# Designing a minibinder against ADP-ribosylation factor

The target is a metazoan ADP-ribosylation factor.

Target sequence: MGLYLSKLFEIFSSFGETPARIAMLGLDAAGKTTVLYKIKLNEVVTTIPTIGFNVETVSPIKGLTFTVWDVGGQKKIRNLWRHYYQNCDGLIYVVDSSDRERMDEAREELFDICESDEMTGVPIVVIANKQDLPGALRASDIVQKLELNKLCNRKWYVQAACATTGDGIFESMDNLARLVKEFKREHIR

Starting binder sequence: SEIAIALFKRTMRYYHRIILLELLKMDNPNNKRIRRAASREIRRLERLKARTYRMLMEQLDREQ

Here is the predicted structure of the unmutated complex.
Amino acid sequence: MGLYLSKLFEIFSSFGETPARIAMLGLDAAGKTTVLYKIKLNEVVTTIPTIGFNVETVSPIKGLTFTVWDVGGQKKIRNLWRHYYQNCDGLIYVVDSSDRERMDEAREELFDICESDEMTGVPIVVIANKQDLPGALRASDIVQKLELNKLCNRKWYVQAACATTGDGIFESMDNLARLVKEFKREHIR
Amino acid sequence: SEIAIALFKRTMRYYHRIILLELLKMDNPNNKRIRRAASREIRRLERLKARTYRMLMEQLDREQ
Repeated sequence: MGLYLSKLFEIFSSFGETPARIAMLGLDAAGKTTVLYKIKLNEVVTTIPTIGFNVETVSPIKGLTFTVWDVGGQKKIRNLWRHYYQNCDGLIYVVDSSDRERMDEAREELFDICESDEMTGVPIVVIANKQDLPGALRASDIVQKLELNKLCNRKWYVQAACATTGDGIFESMDNLARLVKEFKREHIR
Repeated sequence: SEIAIALFKRTMRYYHRIILLELLKMDNPNNKRIRRAASREIRRLERLKARTYRMLMEQLDREQ
């Protein structure tokens, strides 16, 4: 859909001189790479080999920088995450809505991220992905399973999505941009 | 530890390079040459990522 590309560009170009630094986290296989693909506006950051592939972040849209990682299982590395959370403006937390067995693990990892001082007040958009799969939990079920109402002193939003079709991705980014703008206003300098 | 931070950063670089190659594959659904080359490089990077991640875990155990 050409409308997605031009609208996403408009949203994120509004951040002006200061690019938004977004952490995109979630358990493995939640669909983070597909979400990244649907976010791009007109340019794949990985244009053919002349650019190289030696980067620490992913920037599929001008004005956005993503730090992407699979969370879960490795409590020992949690202190190392602080090197990637500094100056974080927003969190996208991608969840496989059909994977009920790992929902408790997803909740535990999310709350651990939120305990970090570097993440104080950082807004969260939860992408409840894979809505096309049988048994996918609704967004309201995800709010309950992840216990999002217990997140104090920060704003959050849950968006039902199917990244393979693009459904819900624009809405996720629109809400992210809104919350990030509010956060940046409160974090002057 | 500076050693653990360096291993973590290297592991993250491999992970992000894999993501970029996956995006390249998605952007080239009908170009078999590009897709095969990307898949081969992804497999190589997965092995490197696994190795550096293992080294990271061992380093963190030593620092316990």

All structures and changes in binding described here came from computation, and none was measured.

## The target's surface from V68 to Y84

The first variant carried M12Y+I19Y in the binder's first helix, and computed binding went down. Y12 kept methionine's contacts with target W69 and Y84 and added a hydrogen bond to the backbone of target V68. Y19, however, left V68 for target T33 and L36, and binder R13 lost its salt bridge to target E56. The larger rings may have shifted the helix. The starting sequence remained the working design, the basis for each variant until something improved on it.

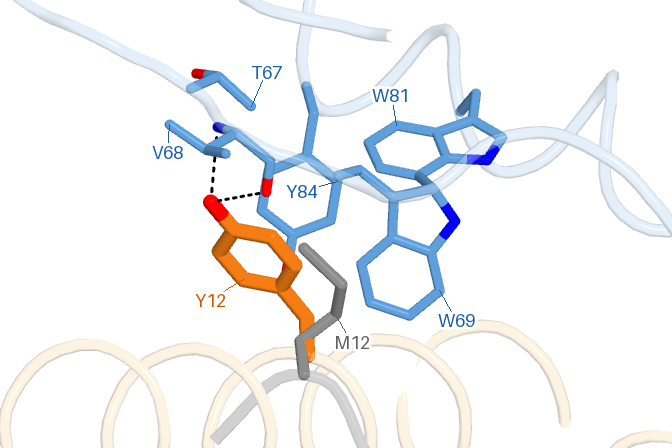
M12Y beside target V68, W69 and Y84, with the old side chain gray, the new one orange and target residues blue. Only one of the repeated predictions is pictured each time, with dashes for its possible hydrogen bonds; the text goes by what most predictions agree on, which may be fewer bonds.

With F8L+L56Y, computed binding dropped sharply, and no reliable complex emerged. Binder F8 had rested against target L80, W81 and Y84, while L56, in the second helix, had met target I77 and L80. Both substitutions altered the same hydrophobic patch, and their effects could not be separated.

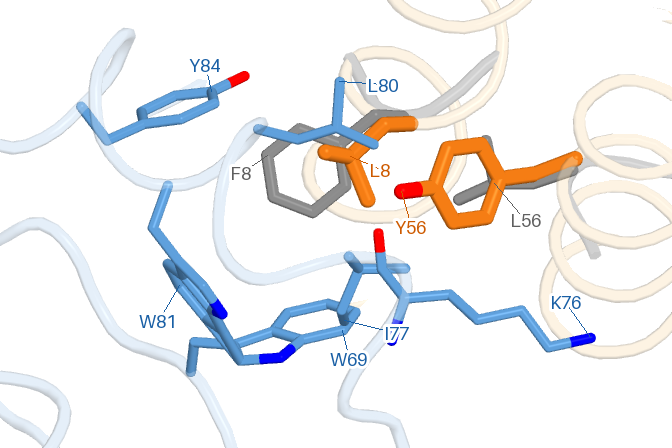
F8L+L56Y laid onto the earlier design's pose, near target I77, L80, W81 and Y84.

I5L+I19W was computed to be unfavorable. L5 retained contact with target H83 and also reached L80. Like tyrosine before it, W19 traded target V68 for T33 and L36, and the salt bridge from binder R13 disappeared again. The repetition suggested that a large ring fitted poorly at position 19.

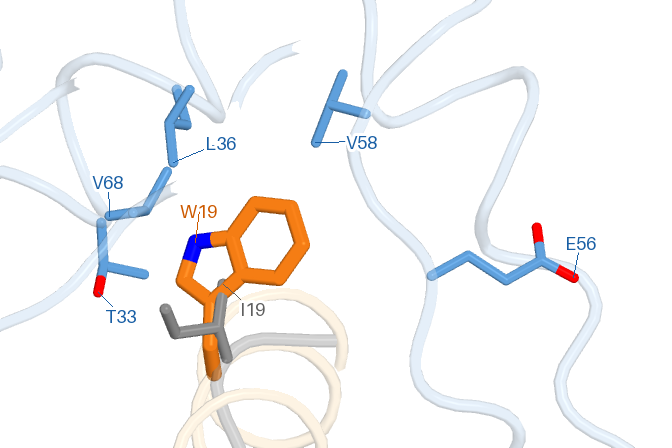
I19W with target T33, L36 and V68.

## Around the target's E56 and Y37

Computed binding went up with H16V+D27A. Binder H16 had lain against target E56, T57, V58 and V68, forming backbone hydrogen bonds, whereas valine touched only E56. A27 gave up aspartate's hydrogen bond to target Y37 and made little contact. Elsewhere, binder K9, L21 and L23 gained contacts. Burying polar groups costs them their water, so the lost bonds may not have repaid that cost. This variant became the working design.

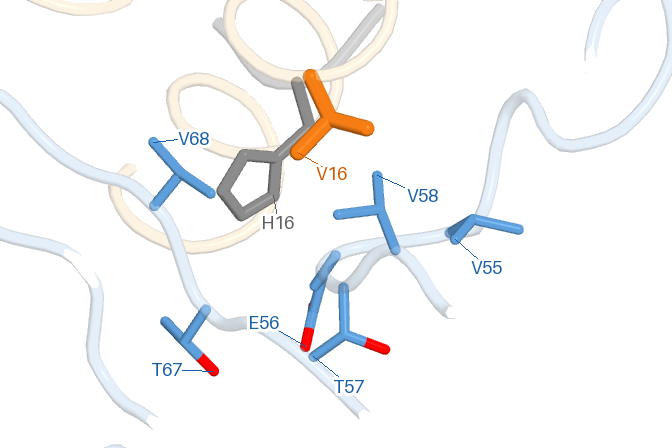
H16V facing target E56, T57, V58 and V68.

I5V+M26L left computed binding essentially unchanged and was set aside. V5 settled against target H83, which isoleucine had only grazed in the working design. L26 kept methionine's contact with target Y37 but lost T34. Both positions seemed to tolerate these conservative hydrophobic exchanges.

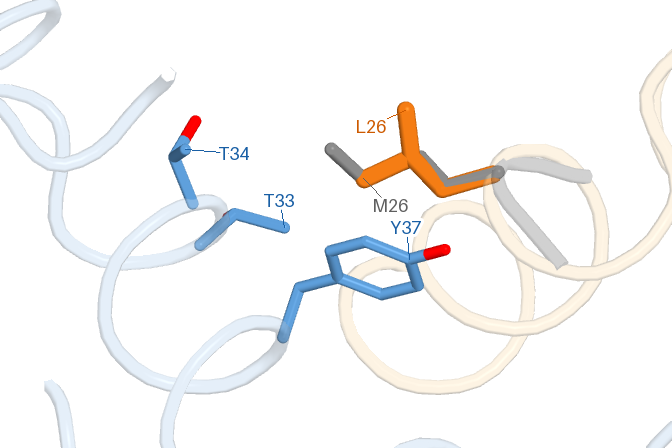
M26L next to target T34 and Y37.

R13Q+L23D was also computed to be about neutral and was not kept. Q13 replaced arginine's salt bridge to target E56 with a hydrogen bond, while binder K9 formed a salt bridge there. D23 shed leucine's contacts with target T33, L36, L41 and N42, but stayed against Y37 and paired with target K40. The new polar interactions may have offset the losses.

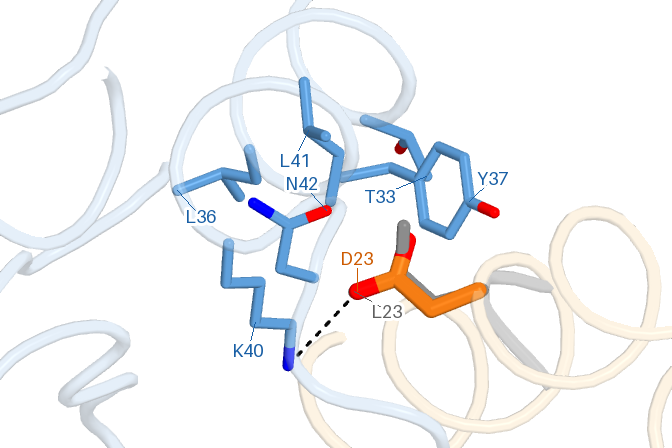
L23D among target Y37, K40, L41 and N42.

## Along the binder's first helix

I5A+F8L was computed to be favorable and was carried forward. Position 5 had been marginal, and alanine only brushed target L80. L8 lost the phenyl ring's contact with target W69 but kept L80, W81 and Y84, and binder M26 regained a backbone hydrogen bond to target Y37. The contacts did not clearly explain the gain. Since F8L was acceptable here, L56Y became the likelier cause of the earlier collapse, although the background had also changed.

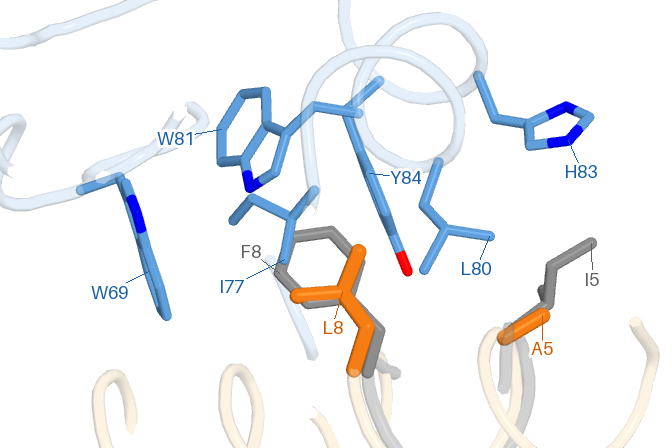
I5A+F8L against target W69, L80, W81, H83 and Y84.

R17P+I19V sent computed binding steeply down. Proline, like arginine, hardly touched target F53, while V19 loosened isoleucine's contact with target V68. Binder K9, T11 and Y15 each lost a contact too. Proline lacks the amide hydrogen needed for helical hydrogen bonding, so it may have distorted the helix, though the smaller valine could have contributed.

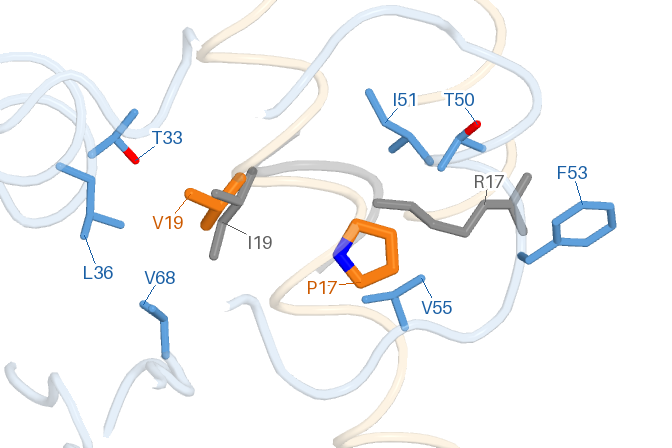
R17P+I19V near target F53, V55 and V68.

For L23V+A27S, computed binding went up, giving a new working design. V23 released target T33 and L36, held Y37 and L41, and added N42. Serine remained as peripheral as alanine had been. Binder L20 now reached target L41, and binder L24 reached target V45, so the shorter side chain at 23 may have let its neighbors settle onto this surface.

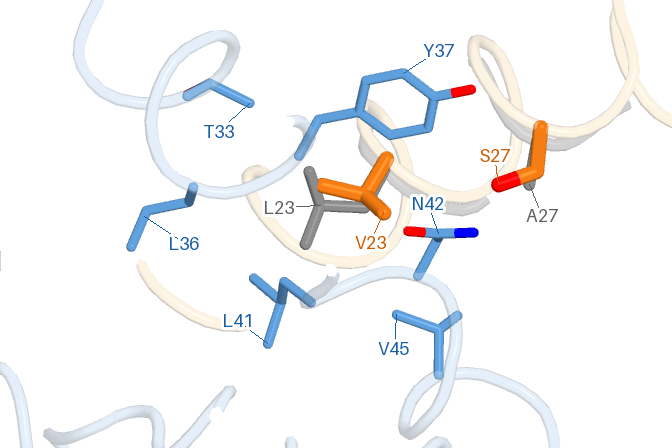
L23V+A27S beside target Y37, L41, N42 and V45.

## The target's strand and its flanking patches

Y15I+S27M lowered computed binding. Binder Y15 had spanned target V68, W69 and D70 and hydrogen-bonded to D70, whereas isoleucine kept only W69. M27 added packing against target N42 and V45, and binder V16 also gained contacts, but these apparently did not make up for the missing tyrosine.

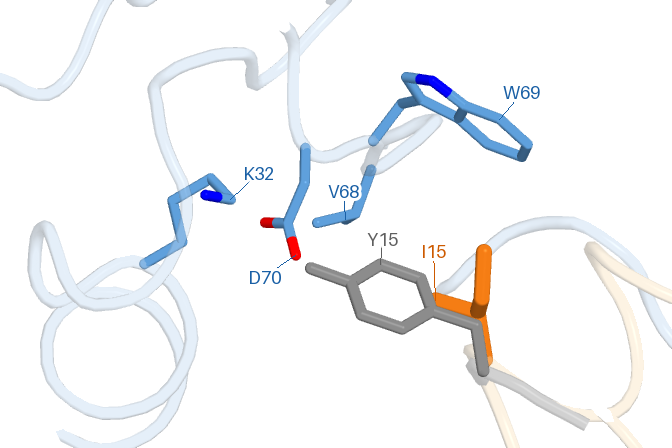
Y15I opposite target V68, W69 and D70.

R13P+L56F was computed to be strongly unfavorable, with no dependable binding pose. Binder R13 had contacted target N54 and formed a salt bridge with E56, and binder L56 had leaned on target I77. Because glutamine had been tolerated at 13, loss of the charge alone seemed an unlikely cause. Proline within the helix, another ring at 56, or both were more plausible.

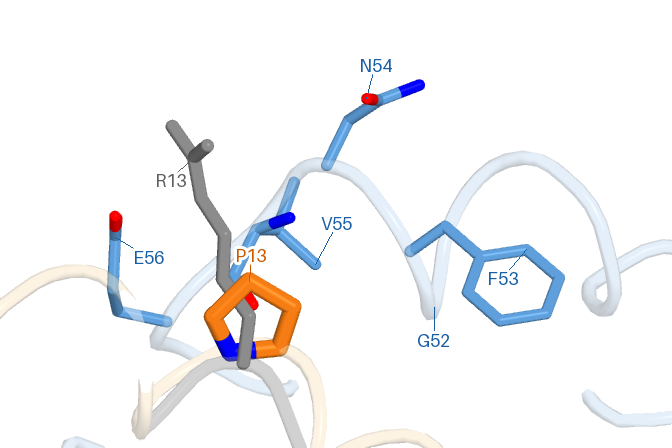
R13P laid onto the earlier design's pose, near target N54 and E56.

Computed binding went down with K9R+V23D. Arginine touched target E56 just as lysine had. D23 lost valine's contacts with target L41 and N42 and only skimmed Y37. Unlike the earlier aspartate at this position, it formed no salt bridge with target K40, which may have left the loss of hydrophobic packing uncompensated.

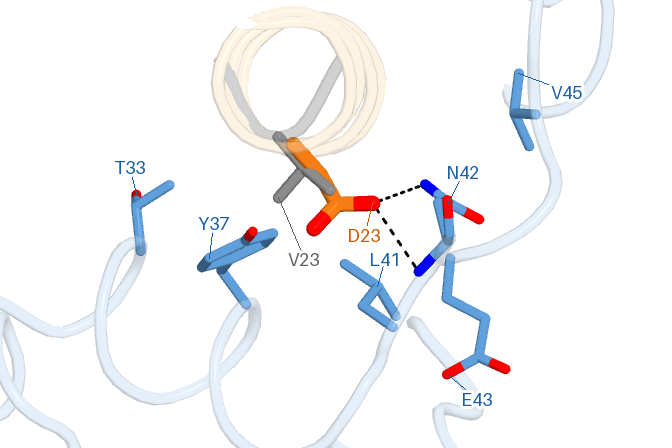
V23D near target Y37, L41 and N42.

V23A+L56T also proved unfavorable in the computation. Alanine kept target L41 but no longer reached Y37 or N42. Threonine, smaller and more polar than leucine, barely met target I77 and L80, and binder L8 lost target Y84. Both substitutions removed nonpolar surface, so either could have caused the decline.

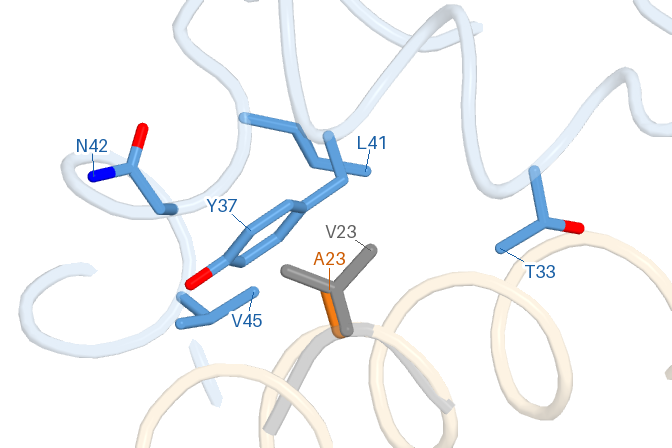
V23A with target Y37, L41 and N42.

T11L+Y15N made little difference to computed binding and was not adopted. L11 lay against target W69, as threonine had. N15 lost tyrosine's packing and its bond to target D70, but hydrogen-bonded to the backbone of target V68. That bond, which isoleucine's side chain could not offer, may have compensated, as may the greater nonpolar surface of L11.

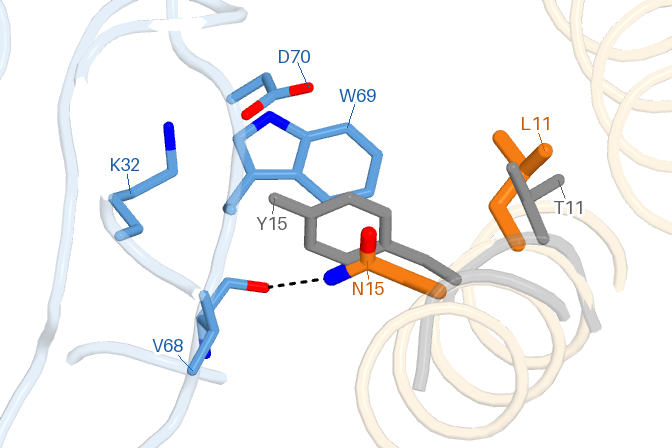
T11L+Y15N along target V68, W69 and D70.

Y15I+V16T brought computed binding far down, and the complex could not be modelled with confidence. The variant removed the tyrosine that had bonded to target D70 and put a hydroxyl on the side chain facing target E56. The drop exceeded that of Y15I+S27M, so T16 may have done further harm, or M27 may have cushioned the earlier loss.

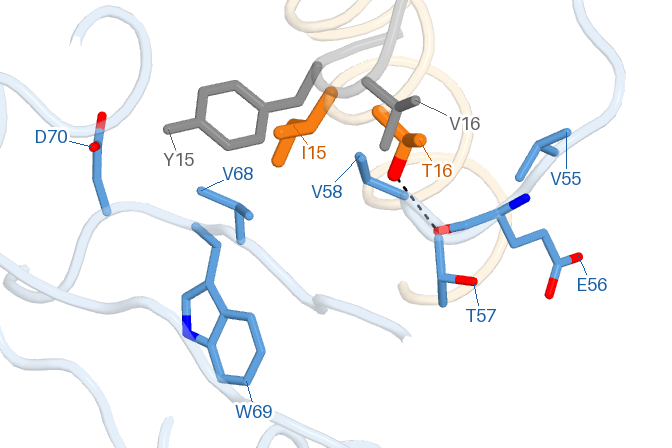
Y15I+V16T facing target E56, V68, W69 and D70.

## What the target wants from a binder

The best design overall was the one reached with L23V+A27S. It differed from the start by I5A+F8L+H16V+L23V+D27S, had a confidently modelled interface, and was predicted to bind far better.

Final binder sequence: SEIAAALLKRTMRYYVRIILLEVLKMSNPNNKRIRRAASREIRRLERLKARTYRMLMEQLDREQ

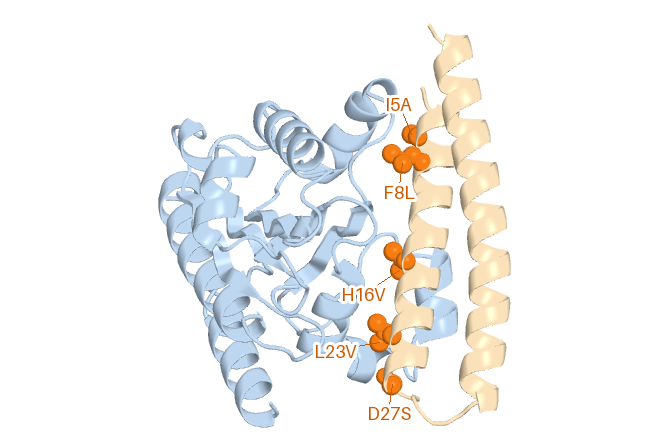
The final complex, with the target pale blue, the binder pale orange and side chains that differ from the start as orange spheres.

Because substitutions came in pairs, preferences at single positions remain inferences. The predictions favor medium-sized hydrophobic side chains over the target's W69, I77, L80 and Y84, supplied by binder L8, M12, L56, M57 and L60. At the edge of this patch, binder D61 pairs with target K76. On the target's Y37, L41 and V45 surface, they favor valine at binder position 23, supported by L20, L24 and M26. Small side chains suffice at the peripheral binder positions 5 and 27.

Between these patches, the predictions favor a hydrogen-bonding side chain at binder position 15, either tyrosine reaching target D70 or, alongside L11, asparagine reaching the V68 backbone. They also favor isoleucine at 19 against target V68, and valine at 16 with arginine or glutamine at 13 facing target E56.

The features to avoid are those that accompanied lower computed binding: proline within the first helix, aromatic rings at binder positions 19 or 56, smaller side chains at those same positions, isoleucine at 15, possibly threonine at 16, and alanine or an unpaired aspartate at 23.